Review of a minibinder against a Lutibacter DUF4878 protein

The target is a DUF4878 domain-containing protein from Lutibacter.

Target sequence: MKKSAIYVAILTVFSFIGFYSCSGTSSNSPGKAVISLYEKMKSQDFEKVAKMYVTKDGEQLSEDEAKKIEGLIGMGSKEYEKKGGLDTITIDEEKINDDGTSAKVDFTVHYKNGDTDKEHASLIKVNGDWFIQVTNF

Starting binder sequence: SFMLSFIRGALEKARKNPSPEADQRLRDSLEFLAAMKADPGSFPSEEEEQEARRLEAEIQEFLQ

Here is the predicted structure of the unmutated complex.
């Protein structure tokens, strides 16, 4: 497997992956998954936000669990509007385990009023995509 | 963590705008907090564990 030496092949693979992955999250790193989650939150697409979560074992959430996550995140995120809304995030650290199957991401949330919050997420790789674990930090 | 931050936001929202729907969201969040506490490896730091415990206590007090 000759993954690391082919930046030109990576760009070509993105063209092919565009045909098959246009409907899913295409994140090649845990940090990019966090950025993608954040962009969906800014657009208030909380159904898609909930779909970026998995169980601690990497399984798809049940419909009931996904609705609970959607409702909780939708309600909780509205309190940040008092800070002018979400501006951007910066990835502070990305730690991927030795076999590339799990990761921890430290990041800073920037609000439009200038406030910041330090956050972290635990992620697991499922079928080539990174997802956020609901019950593991 | 991202999830703990949303749970705290939901609690703050419920304190300002109480409703049966907000109460249900907070009861849902207690399920998530309980699952996290049942797995000792869930918290990467003492700060995260302390926040989860504070949130749980605050939510329980709010709902009683």
């Amino acid at each position: 497997m000759k993954k690391s030496a082919i930046y030109v092949a990576i760009l070509t693979v993105f063209s092919f992956i565009g045909f098959y992955s246009c409907s899913g999250t295409s994140s090649n790193s845990p940090g990019k998954a966090v950025i993608s989650l954040y962009e969906k939150m800014k657009s208030q697409d909380f159904e898609k936000v909930a779909k970026m979560y998995v169980t601690k074992d990497g399984e798809q959430l049940s419909e009931d669990e996904a609705k609970k996550i959607e409702g909780l995140i939708g309600m909780g995120s509205k309190e940040y509007e008092k800070k002018g809304g979400l501006d951007t995030i910066t990835i502070d650290e990305e730690k991927i385990n030795d076999d590339g199957t799990s990761a921890k991401v430290d990041f800073t949330v920037h609000y439009k009023n200038g406030d910041t919050d330090k956050e972290h997420a635990s992620l697991i790789k499922v079928n080539g995509d990174w997802f956020i674990q609901v019950t593991n930090f | 963590s991202f999830m703990l931050s949303f749970i705290r936001g939901a609690l703050e929202k419920a304190r300002k705008n109480p409703s049966p729907e907000a109460d249900q969201r907070l009861r849902d969040s207690l399920e998530f907090l309980a699952a996290m506490k049942a797995d000792p490896g869930s918290f990467p730091s003492e700060e995260e564990e302390q926040e989860a415990r504070r949130l749980e206590a605050e939510i329980q007090e709010f709902l009683q």

Every structure and every change in binding described here is computed, and none has been measured.

The first candidate, D28Q, replaces an aspartate in the binder's second helix that rests against target Lys68. Following D28Q, the complex shows impaired predicted binding. The variant cannot be placed reliably, but losing a negative charge beside the lysine is a plausible cause.

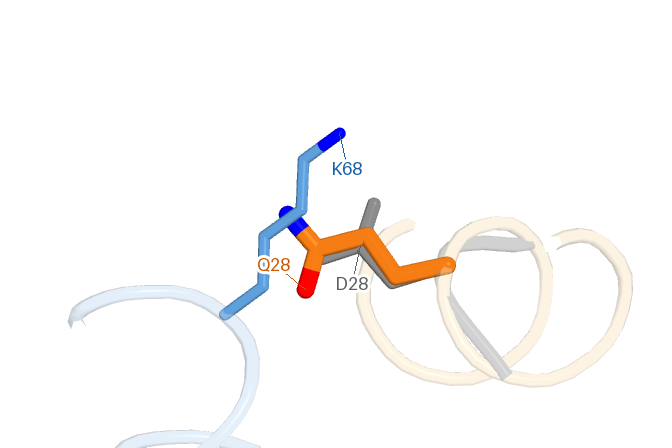
D28Q laid onto the earlier pose near target Lys68, with the old side chain gray, the new one orange and target residues blue. In every panel, a dashed line is a polar contact in that particular model; the text follows the consensus of the predictions, so the two can differ.

D28A puts alanine at the same spot by target Lys68. The binder bearing it is predicted to stick worse than the running best, still the starting design. Its placement is also uncertain. Both neutral replacements fall short, suggesting that the charge matters.

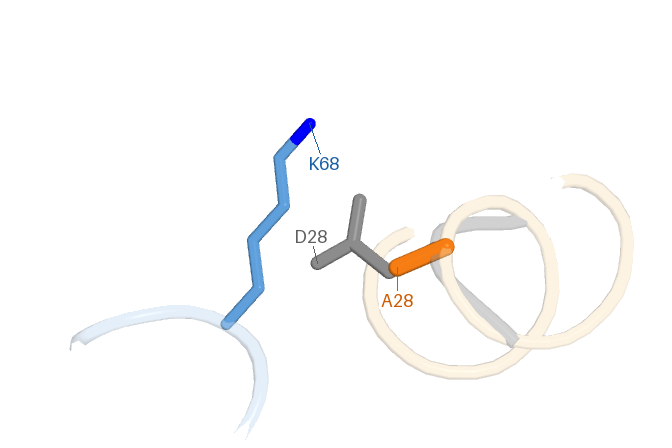
D28A laid onto the earlier pose near target Lys68.

A10Q enlarges a first-helix alanine that touches target Met75. This variant's engagement with the target likely fades. No dependable structure emerges; glutamine may be too long for the space.

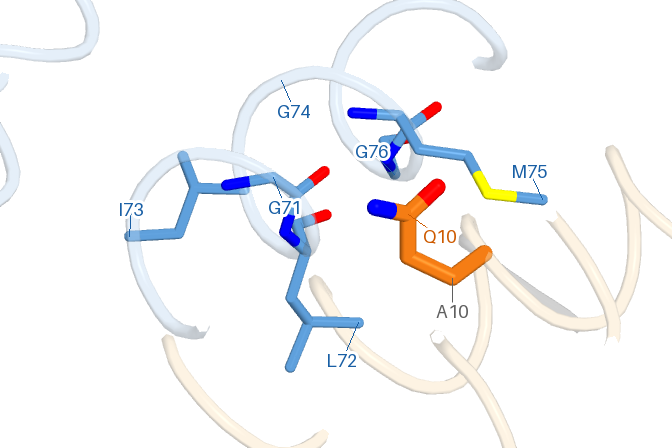
A10Q laid onto the earlier pose beside target Gly71 through Gly76.

F6P replaces a first-helix ring lying among target Met41, Ile73, Ser77 and Tyr80. With F6P in place, modelled engagement is worse than for the running best. Its contacts are unresolved, but proline probably both sacrifices hydrophobic surface and disturbs the helix.

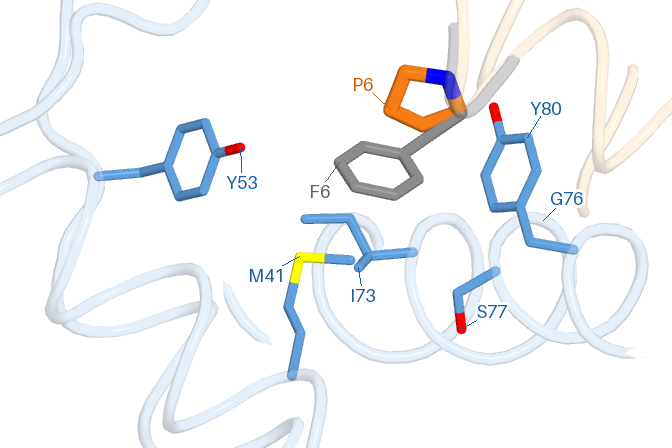
F6P laid onto the earlier pose near target Met41, Ile73, Ser77 and Tyr80.

F32I changes a second-helix phenylalanine that meets target Lys68, Ile69, Leu72 and Val134. With F32I, the binder is expected to bind more avidly, and the mutation is kept. Of those partners, Ile32 retains only Ile69, so the contacts do not explain the gain. A compact hydrophobic group may fit more easily.

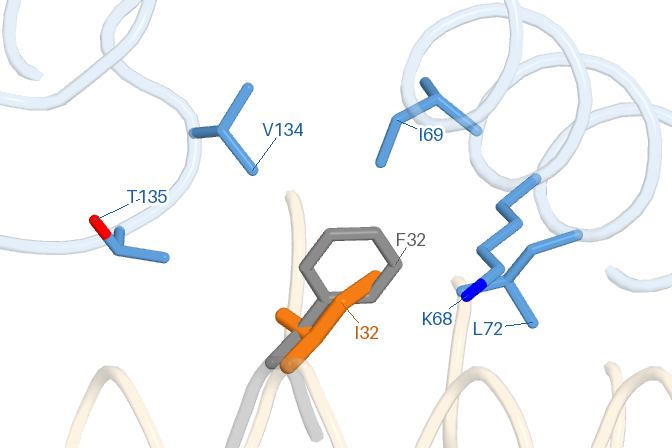
F32I with target Lys68, Ile69, Leu72 and Val134.

A35E adds an acid where the second helix grazes target Thr135 and Asn136. Predicted recognition of the target is about the same, and Ala35 stays. Glu35 only brushes Thr135, apparently giving its charge little to do. Elsewhere, binder Met3 picks up target Tyr53.

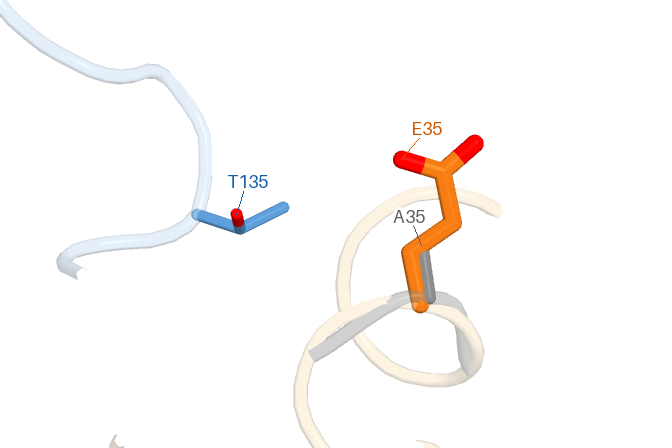
A35E with target Thr135.

S42L alters a binder loop serine in marginal contact with target Asn136 and Phe137. Following S42L, computed binding is impaired. With no trustworthy arrangement of the complex, the cause remains unclear.

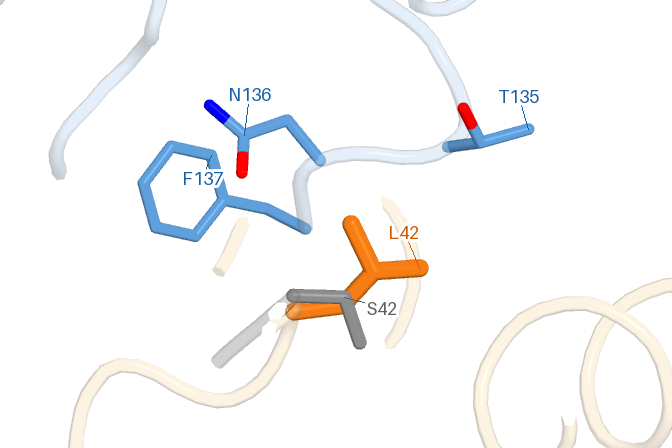
S42L with target Thr135, Asn136 and Phe137.

I32T revisits the binder isoleucine next to target Ile69. The binder bearing I32T is predicted to stick far worse than the running best. Its position on the target is unsettled. Threonine is branched like isoleucine but smaller and polar, so the site seems to need a nonpolar side chain of moderate size.

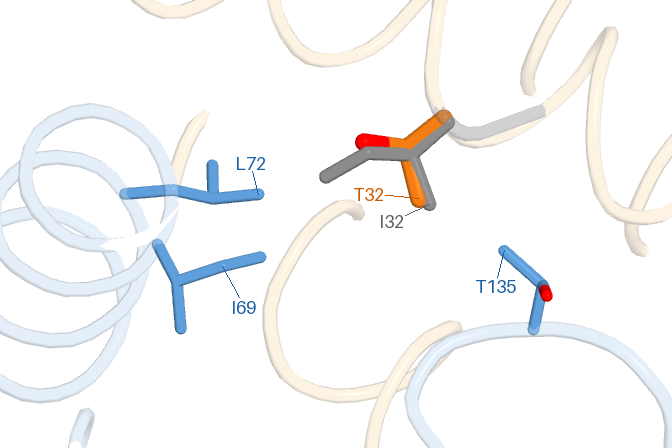
I32T laid onto the earlier pose near target Ile69, Leu72 and Thr135.

F2M acts at the start of the first helix, where Phe2 contacts target Leu37, Tyr38 and Phe107 and shares a backbone hydrogen bond with target His120. The variant's predicted engagement intensifies greatly, making it the running best. Met2 keeps all of these, reaches target Ala121 and adds a backbone hydrogen bond to target Glu119. Its flexible chain probably settles into this hydrophobic patch better than a rigid ring. Further along, binder Lys13 gains target Lys78, while binder Phe6 leaves target Tyr80 and binder Lys16 loses its salt bridge to target Glu79.

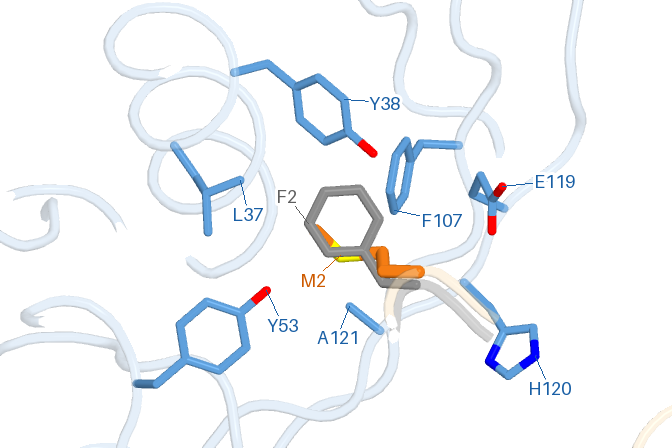
F2M with target Leu37, Tyr38, Phe107, Glu119, His120 and Ala121.

P44E replaces a binder loop proline lying against target His120. With P44E in place, the target is engaged better in the prediction, and the mutation carries forward. Glu44 keeps that contact, hydrogen bonds to the histidine and forms a salt bridge with target Lys104. These gains may outweigh repulsion from nearby target Asp106. Binder Ala35 also closes onto target Thr135.

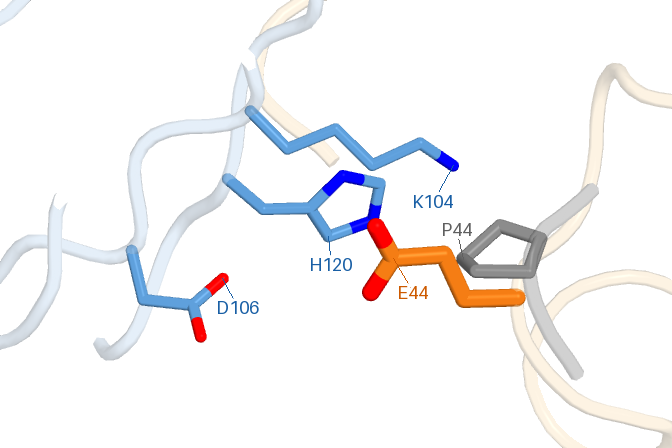
P44E with target Lys104, Asp106 and His120.

The candidate A22M/M36L changes two second-helix residues: Ala22, which touches target Met75, and Met36, which skims target Thr135. With this pair, the binder is expected to bind far less avidly. Met22 still meets Met75, and Leu36 only grazes target Val134 and Thr135. Binder Ala35 and Asp39 lose target Phe137 and Thr135 respectively, and binder Glu44 loses its hydrogen bond to target His120. The helix may be displaced, but neither mutation can be blamed alone.

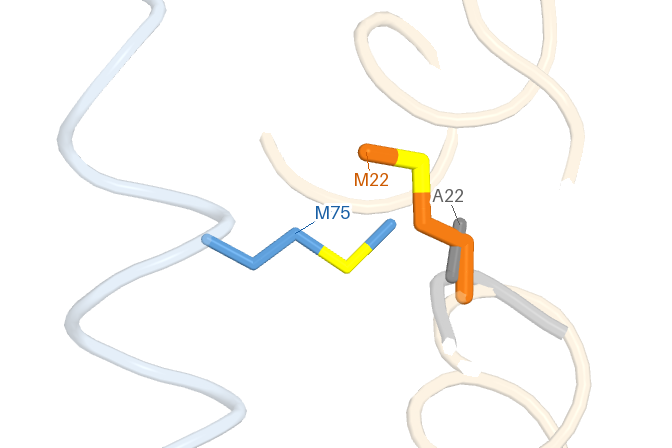
A22M with target Met75.

R25W swaps a second-helix arginine lying over target Gly71 and Met75. In this variant, modelled recognition is far poorer. Trp25 touches the same residues, but binder Ala22 loses target Met75 and binder Ser29 loses target Leu72. The broad, rigid ring may prop the helix away.

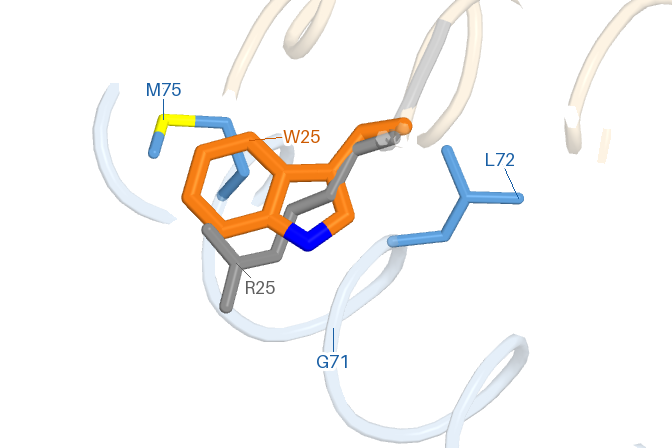
R25W with target Gly71, Leu72 and Met75.

K16E/R25V shrinks that same arginine and reverses the charge of first-helix Lys16, which sits against the likewise positive target Lys82. Following K16E/R25V, the complex shows improved predicted binding, and both mutations are kept. Glu16 forms a salt bridge with Lys82, though it lies near target Glu79. Val25 holds target Gly71 and Met75 and adds Leu72, a partner that binder Phe6 gains and binder Ser29 loses. Charge pairing, closer hydrophobic packing or both could be responsible.

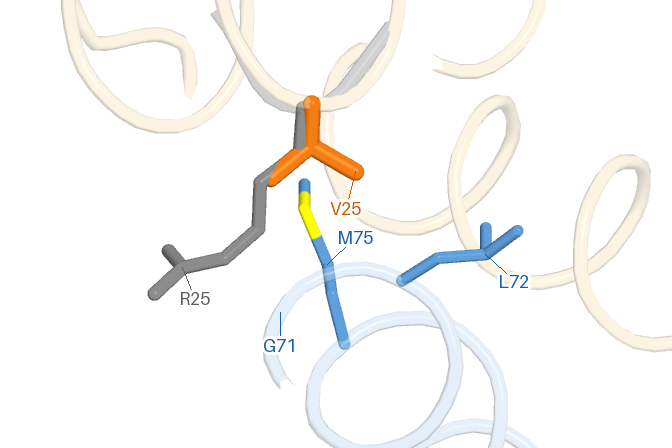
R25V with target Gly71, Leu72 and Met75.

K13G removes a first-helix side chain running along target Met75 and Lys78. The binder bearing it is predicted to stick about as well as the running best, which stays unchanged. Gly13 gives up those contacts and makes a backbone hydrogen bond to target Glu79, which may compensate.

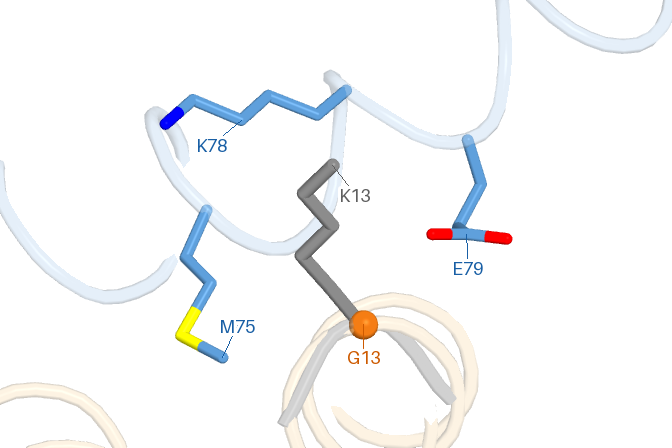
K13G with target Met75, Lys78 and Glu79.

I7V shortens a first-helix residue touching target Leu72. Computed engagement remains about steady, and Ile7 is retained. Valine still reaches Leu72, so the extra carbon seems dispensable.

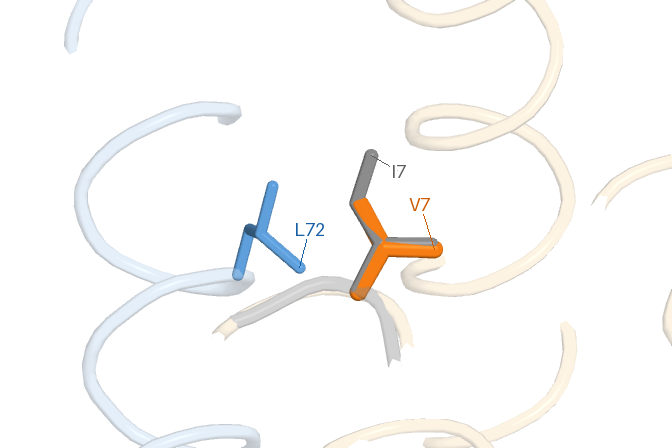
I7V with target Leu72.

E48Y replaces a third-helix glutamate that lies against target His120 and hydrogen bonds to it. With E48Y in place, predicted engagement is worse than for the running best. Tyr48 preserves both interactions, so its own contacts do not explain the drop. Binder Ser1 trades His120 for a backbone hydrogen bond to target Glu119, and binder Asp39 loses target Thr135, hinting that the ring shifts the fit.

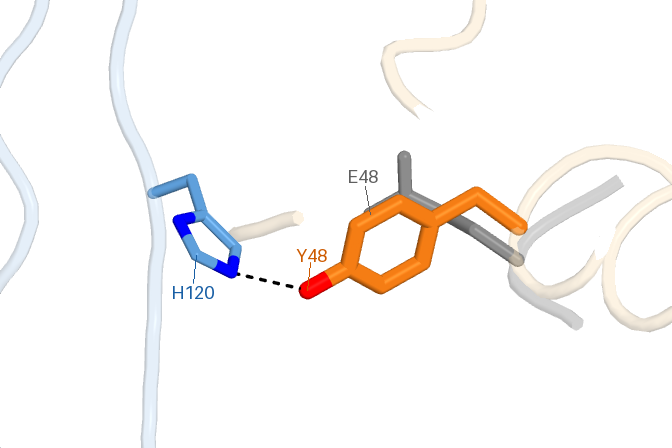
E48Y with target His120.

The best design overall carries F2M/K16E/R25V/F32I/P44E. It is predicted to bind far better than the start, with a confidently modelled interface.

Final binder sequence: SMMLSFIRGALEKARENPSPEADQVLRDSLEILAAMKADPGSFESEEEEQEARRLEAEIQEFLQ

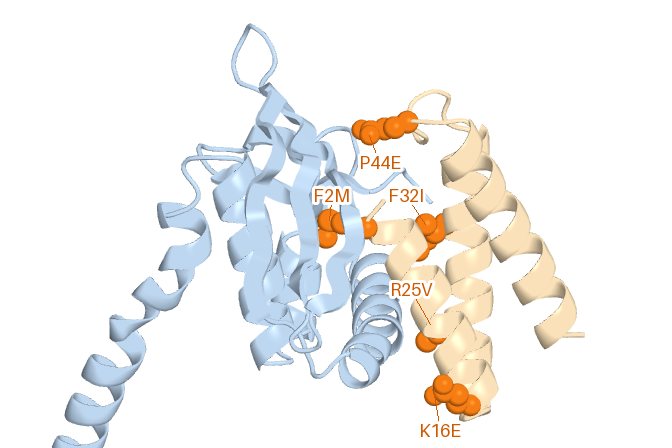
The final complex, with the target pale blue, the binder pale orange and side chains that differ from the start as orange spheres.

The predictions favor a well-fitted hydrophobic face on the binder's first two helices. The clearest gain comes from flexible Met2 against target Leu37, Tyr38, Phe107 and Ala121. Binder Phe6 covers target Met41, Leu72 and Ile73, while compact Ala10, Ala22 and Val25 surround target Met75. Binder position 32 prefers isoleucine to phenylalanine or threonine, although its partner in the final model is target Phe137 rather than Ile69.

Around that face, the predictions favor acids: binder Asp28 by target Lys68, binder Glu44 and Glu48 by target His120, and possibly binder Glu16 by target Lys82, though Glu16 and Val25 are only tested together. The salt bridge from Glu44 to target Lys104 is absent from the final model and should not be relied on. Binder positions 7, 13 and 35 tolerate the mutations tried. The models argue against neutralizing binder Asp28, and against proline at 6, glutamine at 10, tryptophan at 25, threonine at 32, leucine at 42, tyrosine at 48 and the A22M/M36L pair.